# Editing an antibody against ribonuclease P protein

The target is the ribonuclease P protein component from a Nitrospirota bacterium: MTLTIPKKERIKKTYDYKRAYGEGRRYHGDYIILFALNNNLNYSRVGISVGKKIGGSVKRNRVKRLIREVVRHIWGGIGKERDLVLVVKREAVGIDLKLLWMDIEKVFKKAGLLIK

The starting antibody Fv, numbered sequentially along its heavy (HC) and light (LC) chains: VH: DVQLQESGPSLVKPSQTLSLTCSVTGDSRGIGFVSWIRKFPGNRLEYMGYVFIKGPSGYNPSLKSRISITRDTSKNQYYLDLNSVTTEDTATYYCANSGGEYWGQGTLVTVSA VL: DIVLTQSPATLSVTPGNSVSLSCRASQSVRDHLHWYQQKSHESPRLLIKYGSERLSGIPSRFSGSGSGTDFTLSINSVETEDFGMYFCQQLHTSNETFGGGTKLEIK

All structures and binding effects here are model predictions, and experiments might show otherwise.

## HC G32I and LC Y50Q

Problem: HC Gly32 grazes the target's Trp101, and LC Tyr50 packs against its Lys106. Do HC G32I and LC Y50Q help or hurt binding?

Solution: They are predicted to hurt, so the starting design remains the incumbent. HC Ile32 reaches target Val70, but LC Gln50 only brushes Lys106. HC Phe33 leaves Trp101 and HC Tyr50 loses its hydrogen bond to target Asp96, suggesting disturbance beyond the edited sites.

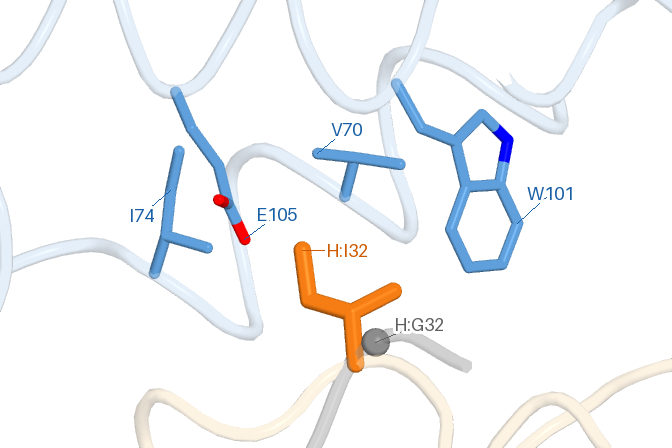
HC G32I, with the old side chain gray, the new one orange, and target Val70, Ile74, Trp101 and Glu105 blue. Dashes in these pictures mark polar contacts in a single prediction; the text goes by what most predictions agree on, which may be fewer bonds.

## HC F33P and LC E96Q

Problem: HC Phe33 rests on target Lys98 and Trp101, while LC Glu96 forms a salt bridge with Lys98. What should we expect from HC F33P and LC E96Q?

Solution: Probably diminished binding. HC Pro33 keeps only Trp101, LC Gln96 offers a neutral hydrogen bond, and LC Ser94 loses its backbone hydrogen bond to Lys98. All three changes loosen the hold on that lysine, a likely cause.

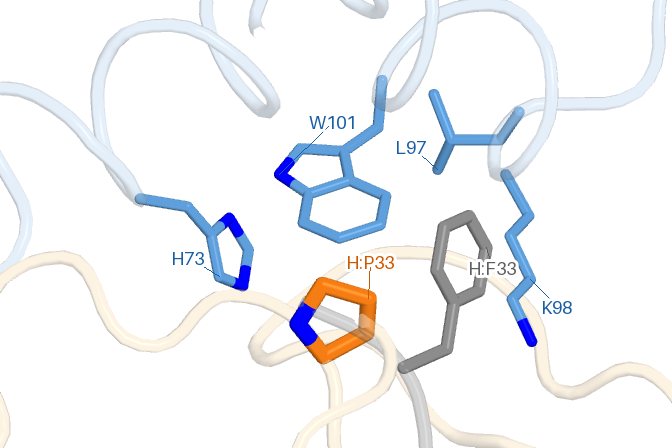
HC F33P with target His73, Leu97, Lys98 and Trp101.

## HC P56R, HC S98H and LC H32N

Problem: HC Pro56 skims target Leu97, HC Ser98 skims Trp101 and Glu105, and LC His32 skims Asp30 and Lys106. Are these edits positive, negative or null for affinity?

Solution: Positive, most likely, and all three enter the incumbent. HC His98 hydrogen-bonds to Glu105, LC Asn32 to both Asp30 and Lys106, and HC Phe33 gains Leu97. The new polar bonds may outweigh placing HC Arg56 near target Arg62, though no edit is tested alone.

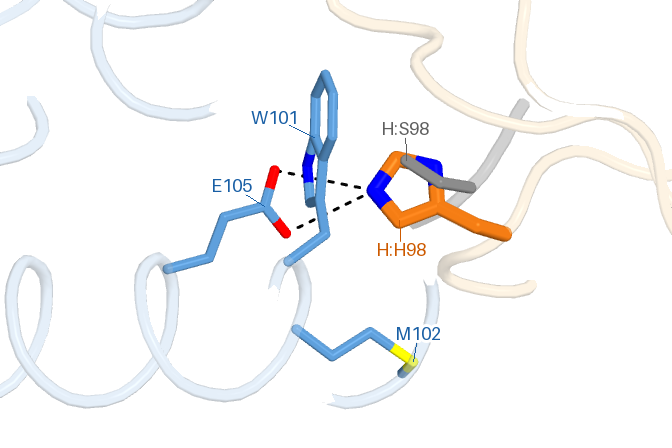
HC S98H with target Trp101, Met102 and Glu105.

## HC Y50N and LC T93R

Problem: HC Tyr50 hydrogen-bonds to target Asp96 and packs on Asp96 and Lys98. LC Thr93 hardly reaches Leu99. Is this design stronger or weaker than the incumbent?

Solution: Neither; it is predicted to bind equivalently, and the incumbent stays. HC Asn50 only grazes Lys98, and LC Arg93 remains marginal. The contacts do not explain why losing the tyrosine costs so little.

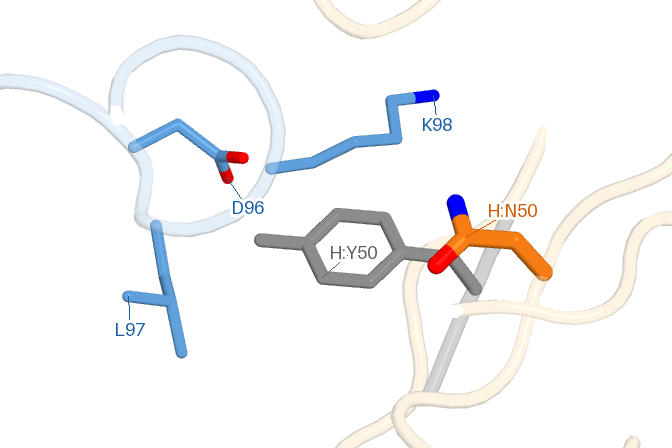
HC Y50N with target Asp96, Leu97 and Lys98.

## HC G32W, HC Y50K and LC T93M

Problem: HC Gly32 and LC Thr93 lightly touch target Trp101 and Leu99, respectively, while HC Tyr50 engages Asp96 and Lys98. Do these edits make a better, worse or equivalent binder?

Solution: A far worse binder, by prediction. No reliable pose emerges, so new contacts cannot be read. Tryptophan may crowd the glycine's site, and the added lysine may repel target Lys98.

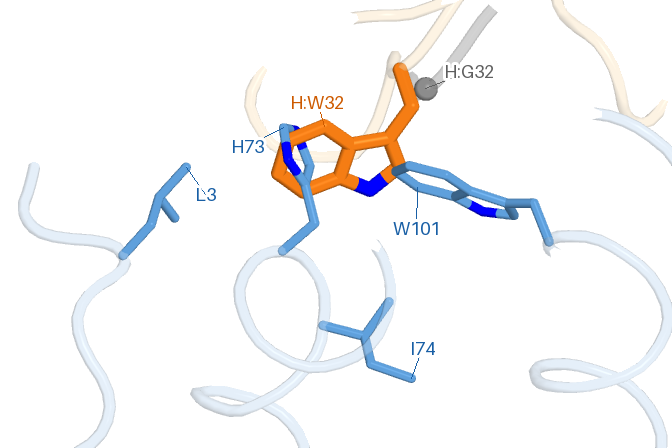
HC G32W laid onto the incumbent's pose, with target Leu3, His73, Ile74 and Trp101.

## HC K54R, LC Y50F and LC S94I

Problem: HC Lys54 brushes target Glu69, and LC Tyr50 packs on Lys106. LC Ser94 lies against Asp96 and Leu99, its backbone bonded to Lys98. Does this design retain less affinity than the incumbent?

Solution: No, its predicted affinity is about the same. Both LC replacements preserve their contacts, plausibly because these rely on a ring and a backbone. HC Arg54 approaches target Arg72, and contacts elsewhere are traded without net benefit.

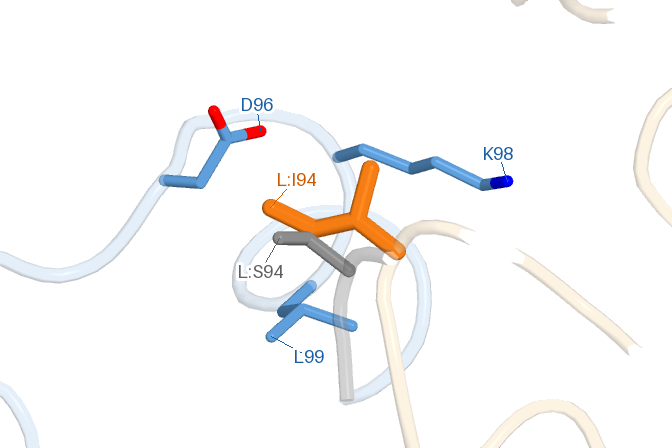
LC S94I with target Asp96, Lys98 and Leu99.

## HC F33L, HC I53T and LC E96R

Problem: HC Phe33 covers target Leu97, Lys98 and Trp101, HC Ile53 meets His73, and LC Glu96 pairs with Lys98. Do the replacements help or hurt?

Solution: They hurt predicted binding greatly. HC Leu33 loses Leu97, HC Thr53 only skims Glu69 and His73, and LC Arg96 puts positive charge against Lys98. Turning attraction into repulsion is the leading suspect, although lost packing may contribute.

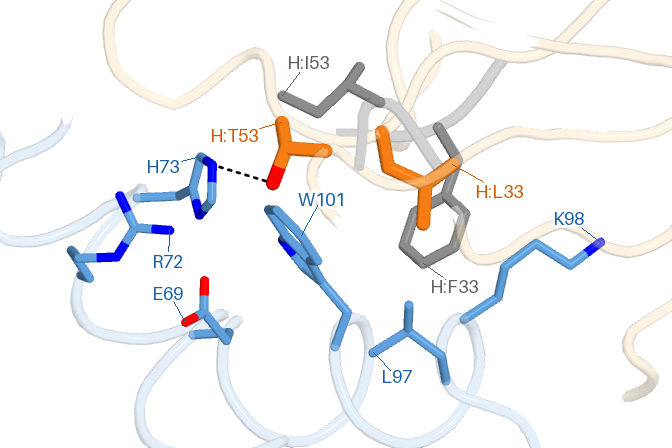
HC F33L and HC I53T with target Glu69, Arg72, His73, Leu97, Lys98 and Trp101.

## HC I31L and LC N32F

Problem: HC Ile31 grazes target His73, and LC Asn32 hydrogen-bonds to Asp30 and Lys106. What binding outcome is expected?

Solution: Probably much diminished binding. HC Leu31 makes no lasting contact. LC Phe32 packs on target Met102 and Lys106 but cannot replace the hydrogen bonds, which suggests that this charged patch prefers a polar partner.

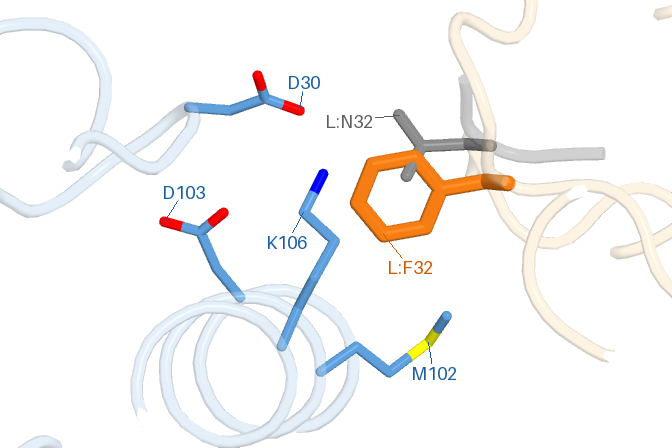
LC N32F with target Asp30, Met102, Asp103 and Lys106.

## HC I53Y and LC S94P

Problem: HC Ile53 packs on target His73. LC Ser94 touches Asp96 and Leu99 and bonds to Lys98 through its backbone. Positive, negative or null for affinity?

Solution: Null, most likely. HC Tyr53 adds target Trp101 to no evident advantage. LC Pro94 keeps the serine's contacts, so that side chain again seems to matter little.

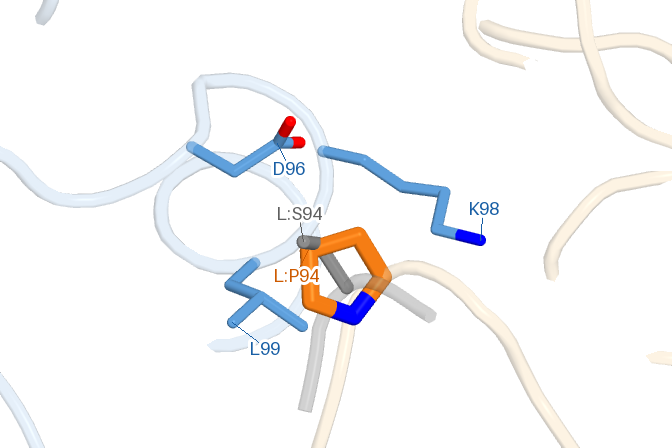
LC S94P with target Asp96, Lys98 and Leu99.

## HC F52W and LC R30K

Problem: HC Phe52 rests on target Leu97 and Trp101, while LC Arg30 packs and forms a salt bridge with Asp30. Stronger or weaker than the incumbent?

Solution: Neither; the two are modelled as about equal. HC Trp52 extends to target Glu69, and LC Lys30 keeps the salt bridge with less packing. Both edits conserve their chemistry, which probably explains the tie.

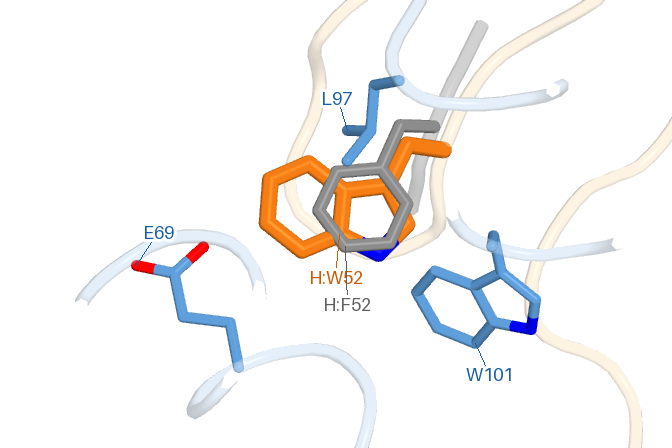
HC F52W with target Glu69, Leu97 and Trp101.

## HC G32P and HC G58F

Problem: HC Gly32 only brushes target Trp101, and HC Gly58 has no consistent contact. Better binder, worse binder or equivalent?

Solution: A better binder, by prediction, and both edits join the incumbent. HC Pro32 packs on Trp101, HC Phe58 grazes target Asp96, and HC His98 gains packing on Lys98 and Met102. HC Ile53's packing on His73 and LC Ser94's backbone bond are lost. Compact proline may fill the space and stiffen the loop, but its share of the gain is not isolated.

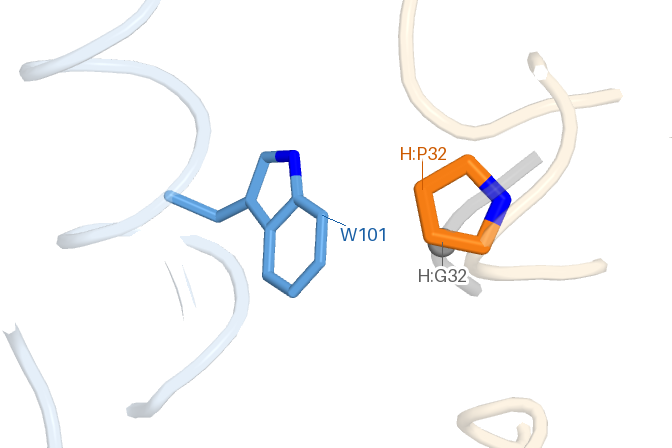
HC G32P with target Trp101.

## HC S35T, HC K54R and LC S94N

Problem: HC Ser35 skims target Lys98, HC Lys54 now forms a salt bridge with Glu69 near Arg72, and LC Ser94 packs on Asp96. Is less affinity retained after these edits?

Solution: No, about the same is predicted. HC Thr35 drops a faint contact, while HC Arg54 and LC Asn94 reproduce the old ones. Either basic side chain appears to suit Glu69.

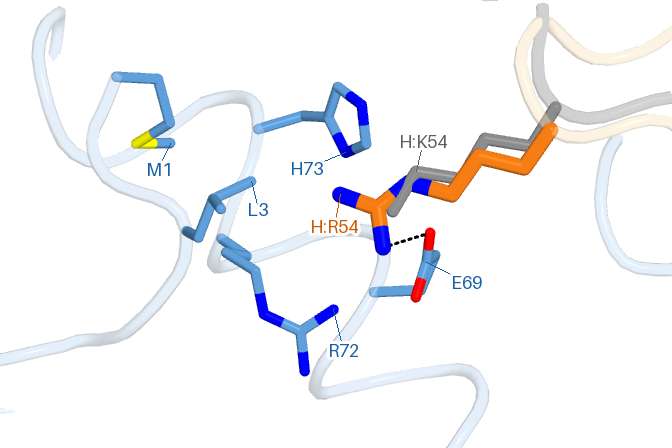
HC K54R with target Glu69, Arg72 and His73 among the residues drawn.

## HC Y50L, LC H34S and LC T93V

Problem: HC Tyr50 holds target Asp96 and Lys98, while LC His34 grazes Met102 and LC Thr93 grazes Leu99. Do the edits help or hurt?

Solution: They are predicted to hurt badly. HC Leu50 keeps only Lys98, LC Ser34 loses contact, and LC Val93 stays marginal. HC Lys54's salt bridge with Glu69 also disappears. Since asparagine was tolerated at HC 50, a wider rearrangement is a likelier cause than the missing Asp96 bond alone.

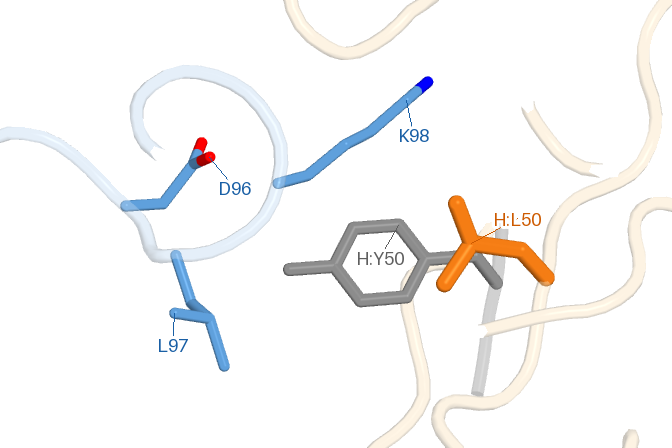
HC Y50L with target Asp96, Leu97 and Lys98.

## HC I53Y and HC G99T

Problem: HC Ile53 now hardly touches target His73, and HC Gly99 hardly touches Met102. What outcome should we expect?

Solution: Probably unchanged binding. HC Tyr53 hydrogen-bonds to target Glu69, HC Thr99 brushes Met102 and Glu105, and LC Arg30 loses packing on Asp30. These small gains and losses may cancel.

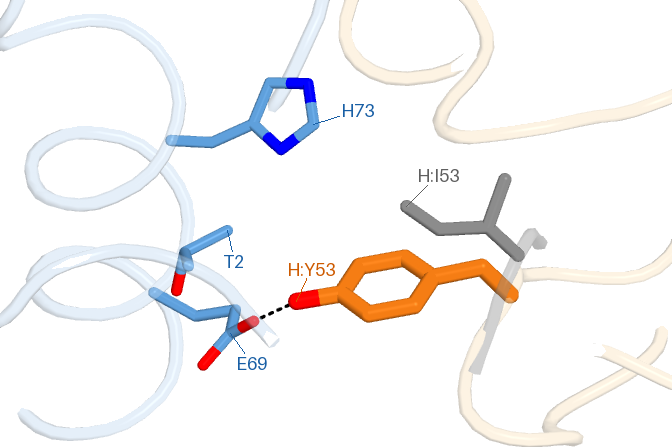
HC I53Y with target Thr2, Glu69 and His73.

## HC F52S and LC L55M

Problem: HC Phe52 packs on target Glu69, Leu97 and Trp101, whereas LC Leu55 makes no stable contact. Positive, negative or null?

Solution: Null for affinity, most likely. HC Ser52 only skims Leu97, and LC Met55 stays clear of the target. HC Lys54 loses its Glu69 bridge but also escapes Arg72. The contacts do not account for such tolerance.

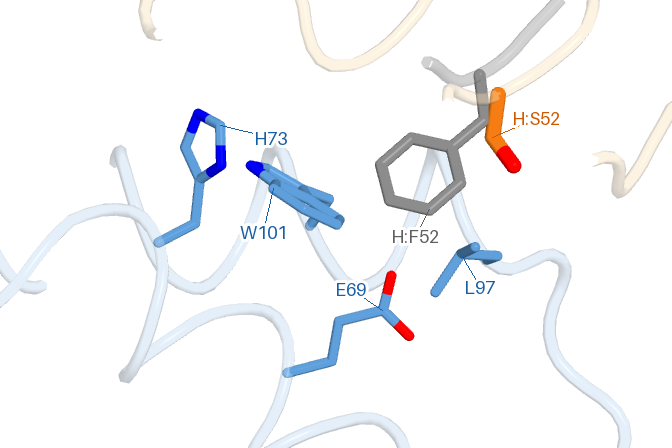
HC F52S with target Glu69, His73, Leu97 and Trp101.

## HC Y50E, HC F52L and LC L91V

Problem: HC Tyr50 engages target Asp96 and Lys98, HC Phe52 covers Glu69, Leu97 and Trp101, and LC Leu91 meets Met102. Stronger or weaker than the incumbent?

Solution: Much weaker, by prediction. HC Glu50 forms a salt bridge with Lys98 but abandons Asp96, HC Leu52 packs on Leu97 and Lys98, and LC Val91 keeps Met102. HC Phe33 and HC His98 each lose some packing. An acid near target Asp96 and LC Glu96 may cost more than its bridge returns.

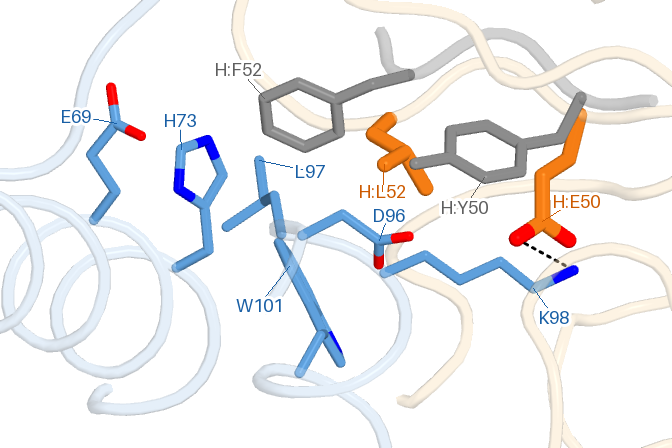
HC Y50E and HC F52L with target Glu69, His73, Asp96, Leu97, Lys98 and Trp101.

## HC P32L, HC F52K and HC K54Y

Problem: HC Pro32 and HC Phe52 both pack on target Trp101, the latter also on Glu69 and Leu97. HC Lys54 pairs with Glu69. Better, worse or equivalent?

Solution: A worse binder, as modelled. HC Leu32 adds target His73, and HC Tyr54 spreads over Leu66, Glu69, His73 and Leu97, hydrogen-bonding to His73. HC Lys52 finds no steady partner. Because serine at HC 52 was tolerated even without the Glu69 bridge, the unpaired lysine or the loss of proline may be responsible.

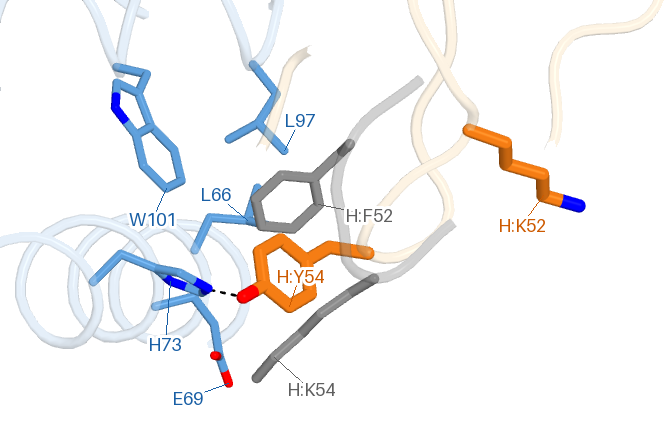
HC F52K and HC K54Y with target Leu66, Glu69, His73, Leu97 and Trp101, the old binder laid onto the new pose.

## What this target asks of a binder

The best design carries HC G32P, P56R, G58F and S98H, plus LC H32N. It has a confidently modelled interface and is predicted to bind better than the start.

Its sequence is: VH: DVQLQESGPSLVKPSQTLSLTCSVTGDSRGIPFVSWIRKFPGNRLEYMGYVFIKGRSFYNPSLKSRISITRDTSKNQYYLDLNSVTTEDTATYYCANHGGEYWGQGTLVTVSA VL: DIVLTQSPATLSVTPGNSVSLSCRASQSVRDNLHWYQQKSHESPRLLIKYGSERLSGIPSRFSGSGSGTDFTLSINSVETEDFGMYFCQQLHTSNETFGGGTKLEIK

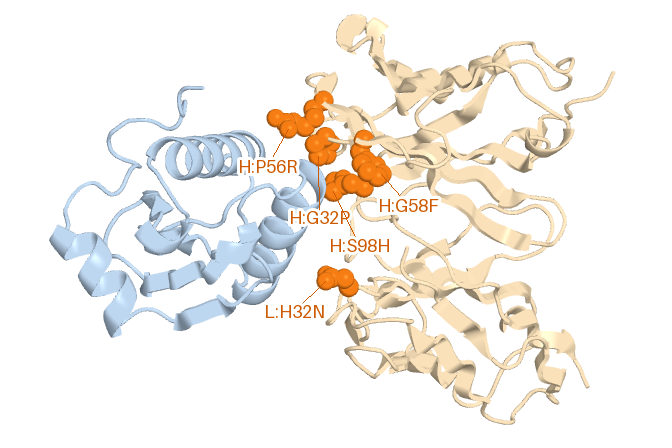
The final complex, with the target pale blue, the binder pale orange and side chains changed from the start as orange spheres.

The predictions favor surrounding target Lys98 with an acid at LC 96, a hydrogen bond from HC Tyr47, and packing from HC Phe33, HC Tyr50 and HC His98. Along the same helix, they favor compact HC Pro32 on Trp101, LC Leu91 on Met102, and HC His98 bonded to Glu105.

They also favor polar LC Asn32 between target Asp30 and Lys106, with a ring at LC 50 against that lysine. Complementary charges complete the site: a base at LC 30 for Asp30, LC Asp31 for Lys106, and LC Glu53 for Lys109. HC 54 accepts lysine or arginine, and LC 94 tolerates varied side chains.

Most edits came in groups, so individual blame is uncertain. Still, the predictions argue against positive charge beside target Lys98, smaller replacements for HC Phe33, large side chains at HC 32, leucine or charged residues at HC 50, and a hydrophobic ring at LC 32.